The target was a 5-formyltetrahydrofolate cyclo-ligase from Pseudomonadota, an enzyme of folate metabolism. Its binding site was built largely from loops, which supplied Ala52, Phe55, Phe91 and Met141, with Leu76 on a strand and Gln61, Met64 and Tyr146 on helices. Charged residues such as Arg11 and Glu57 lay among these mostly nonpolar side chains.

Target sequence: MNTHHLRKQLRQQRLRLSKRHRNRAAYQARRGLNRLQHPALTGKNVKIGIFADAFGEMPTQPLMDWARQRGYGIYLPVVTGKHQPLVFIEFSQKTWRQSRLPRHPLGMRQPEQGKMVKVAALDVVFMPLVAADKIGNRMGMGGGYYDRTLAKAKNKPLKIGWAYDFQLVDKLDSNPWDIKLDALITPSKLWIFRRYLVSKQ

Starting binder, a nanobody: QVQLVESGGGLVQPGGRLRLSCAASGFIFAVAFMQWYRQSPGTERELVAAISGAELATDYGDSVKGRFTISRDNAKTTVYLEMNSLKPEDTATYYCSAYFIFTTYWGRGTQVTVSS

In silico complex, binder last:
């Protein structure tokens, strides 16, 4: 099955899920978050990149709640220009509170934006995907924004996928310049690829 | 307060064009997943087009694919729907929708009528 056909098939499968199924899957995936252990998560001022779910992606609310409960800084990806690397905007406690207020005294103004950082400042980035395989290859939506953003990132940030179980496939074609995942969290399991890749040596 | 204000609807002949706009405020627009939905009397609201924030990925309902184009201008906090080759079946109220930080917001809608 070619890449275009597989992407279309999995995107459609994801879109057909009910809201209840999506929320249940994301809640179940919390088990993998609770098992995630790495030195990158033990320091002060841990900074986590978390995407805003779209197109039937597994909801990121449990992931954002997990980070907030641990005092991690939450950063959301934004586009700065066509074909440019993503930057990450801080979603601070102040910004989070402003997004929950029923009515702002000044009306319809945009909430204050937090600090913007480049990906190298993040300790962990959680990435959307359409598909992943068992050695950490991923297929995205096709725009290449995450690959472009992470092209120079070697060991930092950690690159963690957040996806449904059916998005894990046997094999994906890959190019040498494609960014690989270090781990994948699905409702059923925490998949660790870094150790898997090392064991082949 | 989140606001989504649609404009650009109206009466148009079959084969015609319209451009809908949705002006947004009260949330971080660049992060939000923006969508257009439509609804005709007696039917369920259906997805027309969608565009993500971080990847600028798009998708379209099957009946509009190739005829409609969604785009966004983050500096103007506005999402657009360019509608070409309009058909009577496209007659509906068109709604702008924003999904931001786990909450969905809706505009009040703008009417599009395609009639000879």
């Amino acid at each position: 099955m070619n890449t275009h056909h597989l992407r279309k098939q999995l995107r459609q499968q994801r879109l057909r899920l009910s809201k209840r199924h999506r929320n249940r899957a994301a809640y179940q995936a919390r088990r993998g978050l609770n098992r995630l252990q790495h030195p990158a998560l033990t320091g002060k001022n841990v900074k986590i990149g978390i995407f805003a779910d779209a197109f039937g992606e597994m909801p990121t609310q449990p992931l954002m709640d997990w980070a907030r409960q641990r005092g991690y800084g939450i950063y959301l990806p934004v586009v700065t220009g066509k074909h440019q690397p993503l930057v990450f905007i801080e979603f601070s406690q102040k910004t989070w509170r402003q997004s929950r207020l029923p009515r702002h005294p000044l009306g319809m103004r945009q909430p204050e934006q937090g600090k913007m950082v480049k990906v190298a400042a993040l300790d962990v980035v959680f990435m959307p995907l359409v598909a992943a395989d068992k050695i950490g290859n991923r297929m995205g939506m096709g725009g290449g924004y995450y690959d472009r953003t992470l092209a120079k990132a070697k060991n930092k940030p950690l690159k963690i996928g957040w996806a449904y179980d059916f998005q894990l496939v046997d094999k994906l074609d890959s190019n040498p310049w494609d960014i690989k995942l270090d781990a994948l969290i699905t409702p059923s399991k925490l998949w660790i690829f870094r150790r898997y890749l090392v064991s082949k040596q | 307060q989140v606001q989504l204000v649609e404009s650009g609807g109206g009466l148009v002949q079959p084969g015609g064009r319209l451009r809908l706009s949705c002006a947004a405020s009260g949330f971080i627009f660049a992060v939000a997943f923006m969508q257009w939905y439509r609804q005709s009397p007696g039917t369920e609201r259906e997805l027309v087009a969608a565009i993500s924030g971080a990847e600028l990925a798009t998708d379209y309902g099957d009946s509009v694919k190739g005829r409609f184009t969604i785009s966004r201008d983050n500096a103007k906090t506005t999402v657009y729907l360019e509608m070409n080759s309009l058909k009577p079946e496209d007659t509906a109220t068109y709604y702008c929708s924003a999904y931001f930080i786990f909450t969905t917001y809706w505009g009040r809608g703008t009417q599009v009528t395609v009639s000879s």

Residues are numbered sequentially along each chain, without an antibody numbering scheme. All structures and outcomes described here were computed, and none was tested in the laboratory.

At the outset, the binder's Phe33, Ala50, Ser52 and Asp59 gathered around target Phe55, while its Val31 rested on target Leu76 and its CDR3 reached toward target Phe91 and Met64. Each design carried one substitution and was compared with the reference, the best design up to that point.

## Tyrosine at 101

I101Y, in CDR3, made the design far less likely to bind, by the model. Ile101 had packed against target Phe91, but with tyrosine the binder could not be placed reliably. A longer, rigid side chain ending in a hydroxyl may have fitted poorly where the branched aliphatic one had sat.

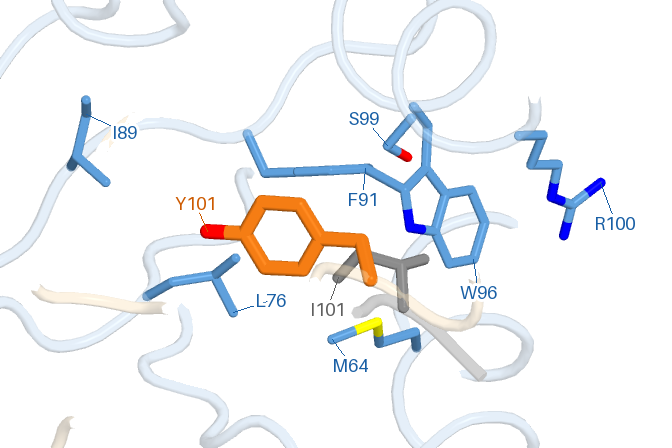
I101Y near target Met64, Phe91 and Trp96, with the old side chain in gray, the new one in orange and target residues in blue. In every panel, a dashed line is a polar contact in that particular model; the text goes by what most predictions agree on, which may be fewer bonds.

## Leucine at 100

The CDR3 substitution F100L ranked far lower. Phe100 had only grazed target Phe91 and Ser99, yet leucine left no dependable pose. Such light contacts did not explain the loss, though the ring may have helped to shape the loop.

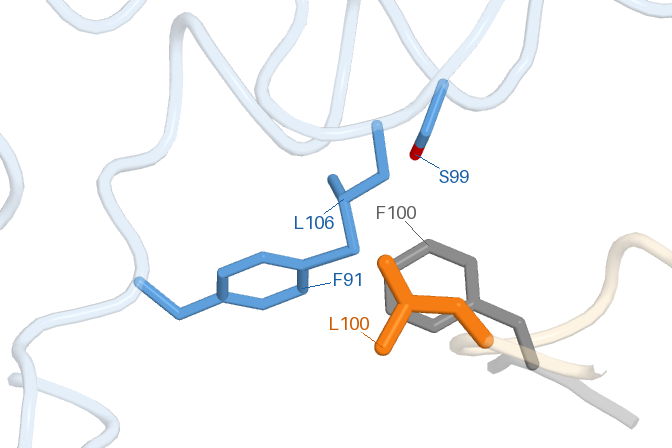
F100L with target Phe91, Ser99 and Leu106.

## Valine at 51

With I51V, in CDR2, the modelled interaction was essentially unchanged. Both side chains just brushed target Phe55, so removing a methylene apparently cost little. The binder's Ile101 and Phe102 picked up packing on target Trp96 without net benefit, and the substitution was not kept.

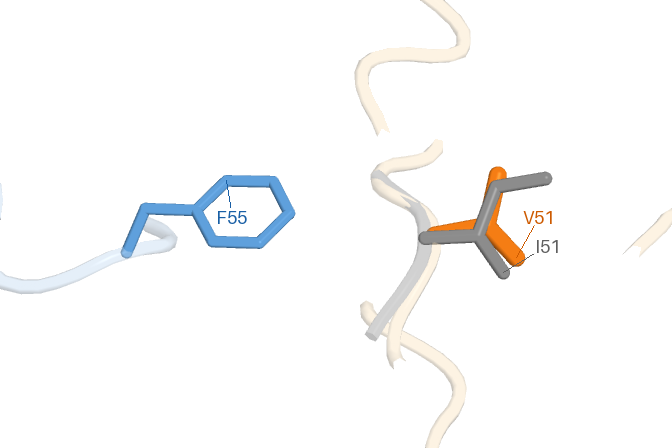
I51V beside target Phe55.

## Arginine at 28

I28R, in CDR1, greatly weakened the modelled interaction. Ile28 had lain at the fringe of target Phe91 and Thr95, and arginine gave no trustworthy placement. A long, charged side chain may have been hard to accommodate there, but the slight original contacts left the cause uncertain.

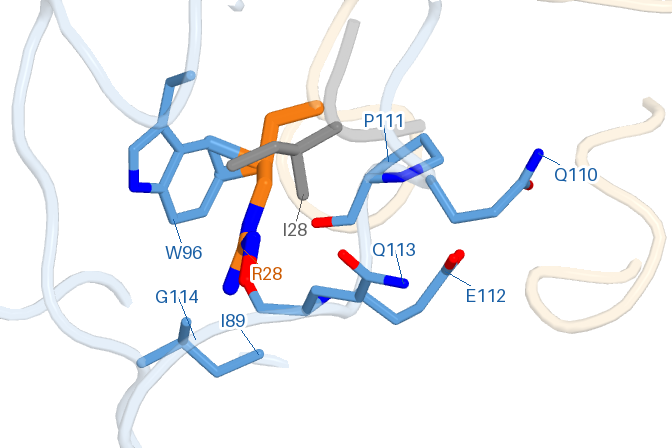
I28R with target Ile89, Trp96 and the stretch from Gln110 to Gly114.

## Valine at 26

The design carrying G26V, also in CDR1, ranked lower. Gly26 had skimmed target Gln110 and Pro111, whereas valine made no consistent contact, and the pose moved. Binder Asn74 gained a hydrogen bond to the backbone of target Val79, and binder Phe100 reached target Ala52 and Leu76. However, binder Ala30 left target Val78, Ile101 left target Phe91, and Thr58 lost its backbone hydrogen bond to target Arg11. Valine may have restricted a loop conformation that glycine allowed.

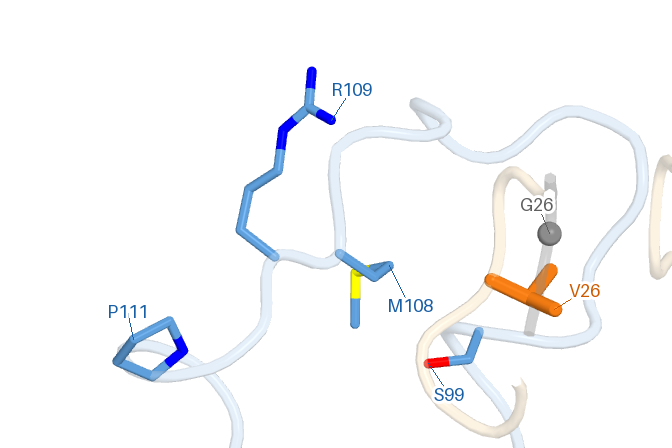
G26V near target Met108, Arg109 and Pro111.

## Isoleucine at 30

By the model, the CDR1 substitution A30I made binding less likely. Isoleucine packed on target Val78 as alanine had, so its extra bulk found no new partner. Elsewhere, binder Glu55 moved away from target Glu57 and traded Met141 for Tyr145, and binder Ile101 met target Trp96. These mixed changes offered no clear cause for the decline.

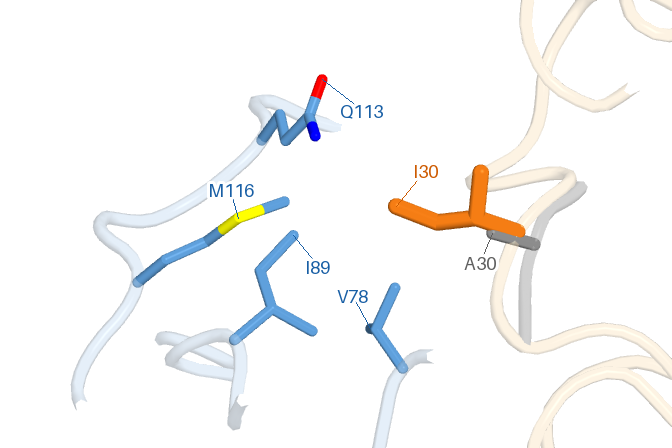
A30I with target Val78, Ile89 and Gln113.

## Glutamine at 55

E55Q, in CDR2, ranked about level with the reference. Binder Glu55 had packed on target Met141 and Tyr146, close to the like charge of target Glu57. Glutamine removed that charge pairing and kept Tyr146, but lost Met141. Either the repulsion was minor or its relief was offset by the lost packing.

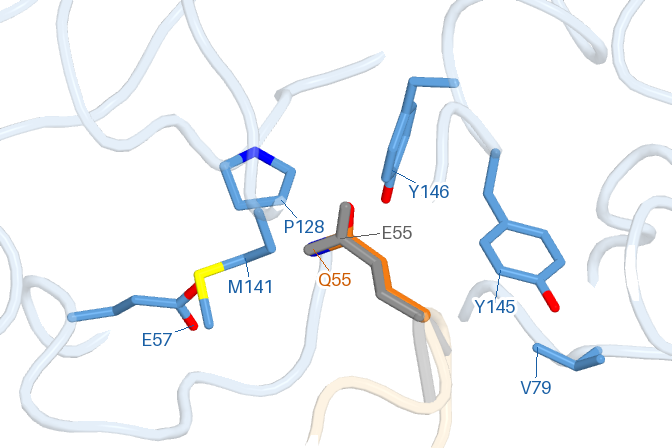
E55Q among target Glu57, Met141 and Tyr146.

## Tyrosine at 27

F27Y, in CDR1, left the predicted likelihood of binding much the same. Phe27 had made only glancing contact with target Gln110 and Pro111. In a shifted pose, tyrosine packed on target Ile89, Pro111, Glu112 and Gln113 and hydrogen-bonded to the backbone of Glu90. Other gains included binder Ile28 on target Phe91, but the binder's Ala30, Ile101 and Phe102 lost target Val78, Phe91 and Thr60, respectively. Gains and losses seemed to cancel, and the starting design remained the reference.

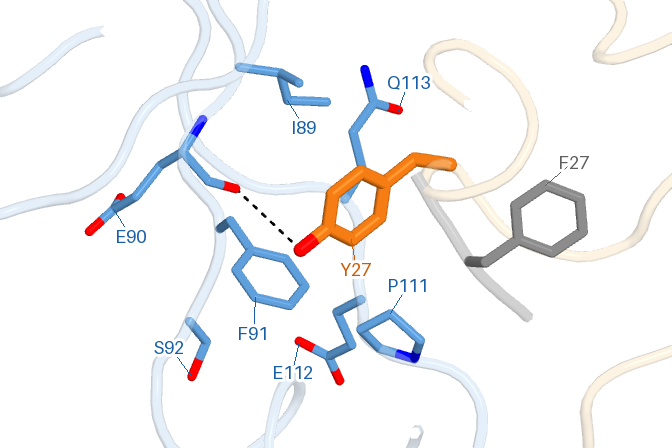
F27Y with target Ile89, Glu90, Pro111 and Gln113, the old binder laid onto the new pose.

## Aspartate at 100

The modelled interaction became weaker with F100D. Aspartate did not sustain even the light contacts of Phe100 with target Phe91 and Ser99. Its CDR3 neighbors rearranged: Ile101 exchanged target Phe91 for Ala52, and Phe102 exchanged target Thr60 for Phe91 and Trp96. Since both leucine and aspartate fell short, the aromatic ring probably mattered beyond simple hydrophobicity.

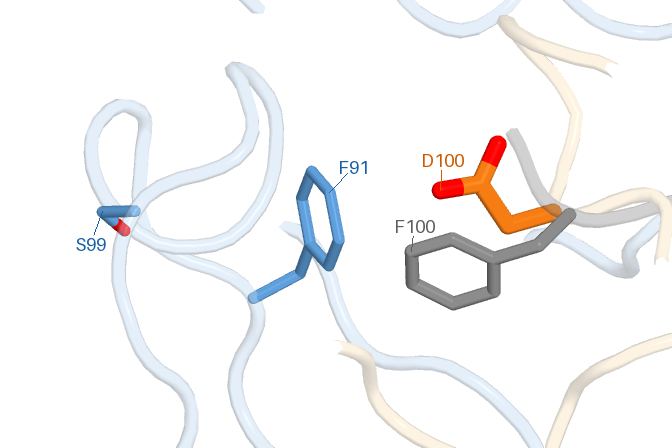
F100D beside target Phe91 and Ser99.

## Valine at 33

F33V, in CDR1, lowered the design's rank. Phe33 had packed on target Ala54 and Phe55, while the shorter valine reached only Ala54. Losing the contact between aromatic residues was the likely cost, and new packing of binder Glu55 on target Tyr145 did not make up for it.

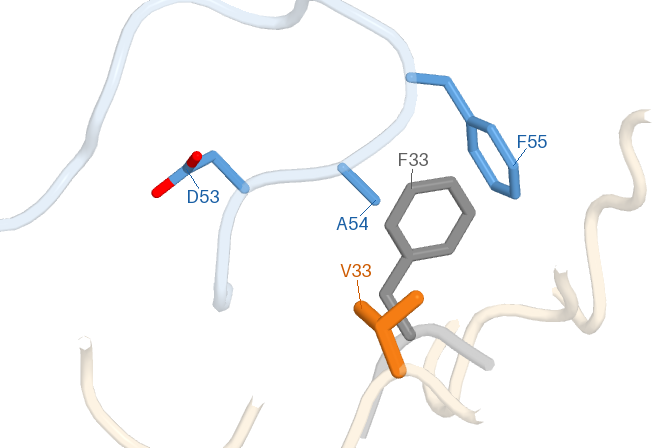
F33V with target Asp53, Ala54 and Phe55.

## Leucine at 102

F102L, in CDR3, strengthened the modelled interaction, and this design became the reference. Phe102 had lain against target Thr60, Gln61 and Met64, whereas leucine packed on Pro59 and Gln61. The pose shifted, binder Ile101 left target Phe91, and binder Phe100 settled against target Ala52, Leu76 and Phe91. Removing the bulky ring at 102 may have let the ring at 100 seat more fully in this hydrophobic patch.

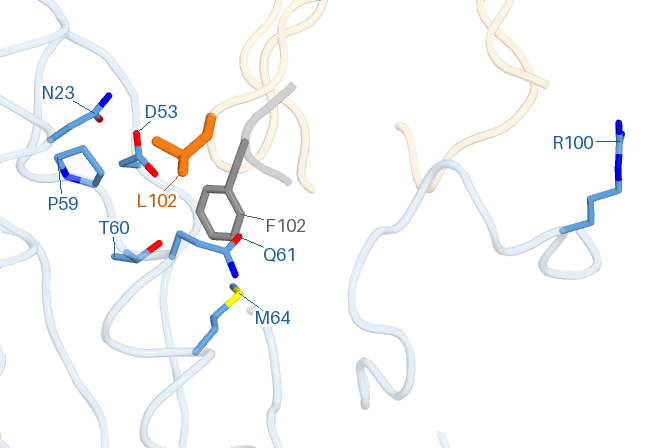
F102L near target Pro59, Thr60, Gln61 and Met64.

## Tyrosine at 55

Added to the Leu102 reference, E55Y made no appreciable difference in rank and was not retained. Glutamate had sat near target Glu57 and packed on Met141 and Tyr146. In an altered pose, tyrosine hydrogen-bonded to target Glu57 and packed on Phe55, Pro128, Met141 and Tyr145. The chemistry looked more complementary, but as with glutamine, removing the like charge brought no predicted advantage.

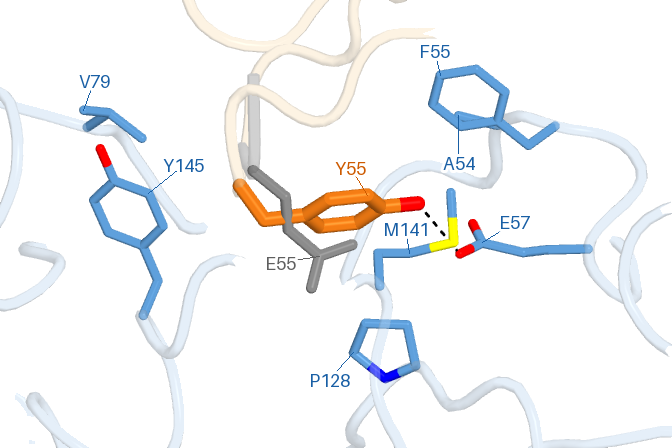
E55Y among target Phe55, Glu57, Pro128, Met141 and Tyr145.

## Tryptophan at 53

The model judged the design with G53W, in CDR2, much less likely to bind. Gly53 had been in marginal contact with target Val79, and tryptophan yielded no credible pose. The indole probably lacked room, or the loop needed the backbone freedom of glycine.

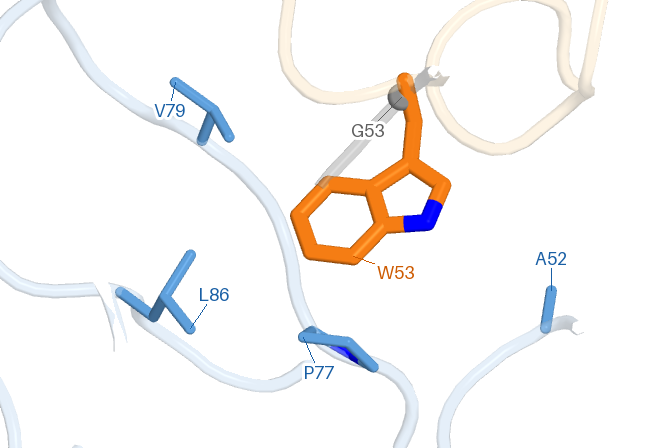
G53W with target Ala52, Pro77, Val79 and Leu86.

## Serine at 100

F100S ranked far below the reference. Phe100 by now packed against target Ala52, Leu76, Phe91 and Trp96, and with serine no reliable complex was predicted. A small polar side chain could hardly cover that surface. Together with leucine and aspartate, the result suggested a need for a large, flat hydrophobic group.

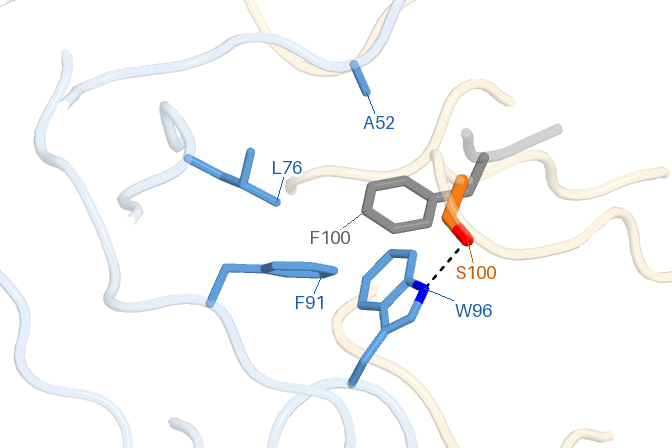
F100S among target Ala52, Leu76, Phe91 and Trp96.

## Aspartate at 102

L102D made binding more likely, by the model, and was kept. Leucine had packed on target Pro59 and Gln61; after another shift in pose, aspartate only lightly touched target Lys19. Their opposite charges may have helped, but no salt bridge was seen. As with leucine, the benefit plausibly came from freeing the rest of the binder to settle differently.

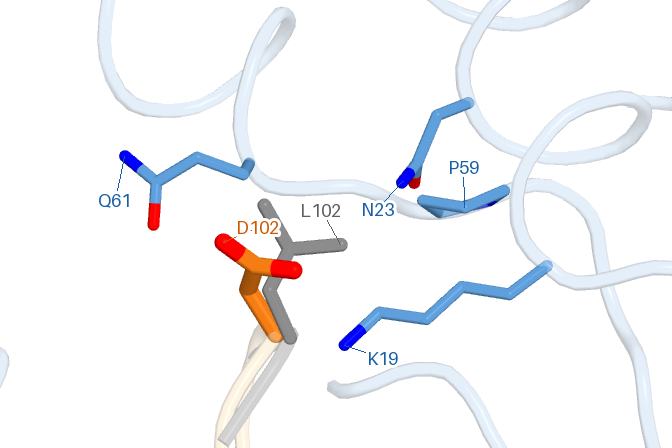
L102D near target Lys19, Asn23, Pro59 and Gln61.

## The resulting design

The best design differed from the start only by F102D, reached through leucine. It ranked far higher than the start, and its interface was predicted with confidence.

Final sequence: QVQLVESGGGLVQPGGRLRLSCAASGFIFAVAFMQWYRQSPGTERELVAAISGAELATDYGDSVKGRFTISRDNAKTTVYLEMNSLKPEDTATYYCSAYFIDTTYWGRGTQVTVSS

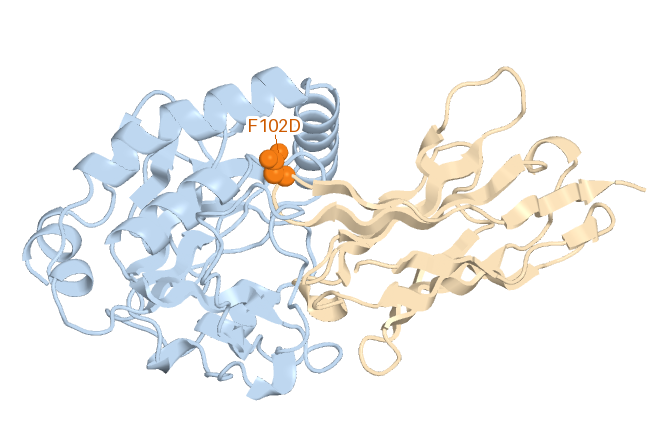
The whole final complex, with the target in pale blue, the binder in pale orange and the changed side chain, Asp102, as orange spheres.

In this complex, binder Phe100 packed on target Ala52, Leu76, Phe91 and Leu106, and Ile101 on target Ala52, Gln61 and Met64. The binder's Phe27 and Ile28 lay against target Leu106, with Ile28 joined to it by a hydrogen bond between backbones. Target Phe55 was surrounded by the binder's Phe33, Ala50, Ser52, Ala57 and Asp59. Binder Asp59 also formed a salt bridge with target Arg11, and binder Tyr99 hydrogen-bonded to target Asp53.

For this target, the predictions favored phenylalanine at binder positions 33 and 100, facing the target's Phe55 and its Leu76–Phe91 patch, supported by isoleucine at 28 and 101. They favored keeping positions 26, 30 and 53 small, and giving 102 something less bulky than phenylalanine, with aspartate the best of those tried. Positions 27, 51 and 55 tolerated the substitutions tested but gained nothing from them. The changes to avoid were removing the rings at 33 or 100, enlarging the glycines or Ala30, and placing arginine at 28 or tyrosine at 101.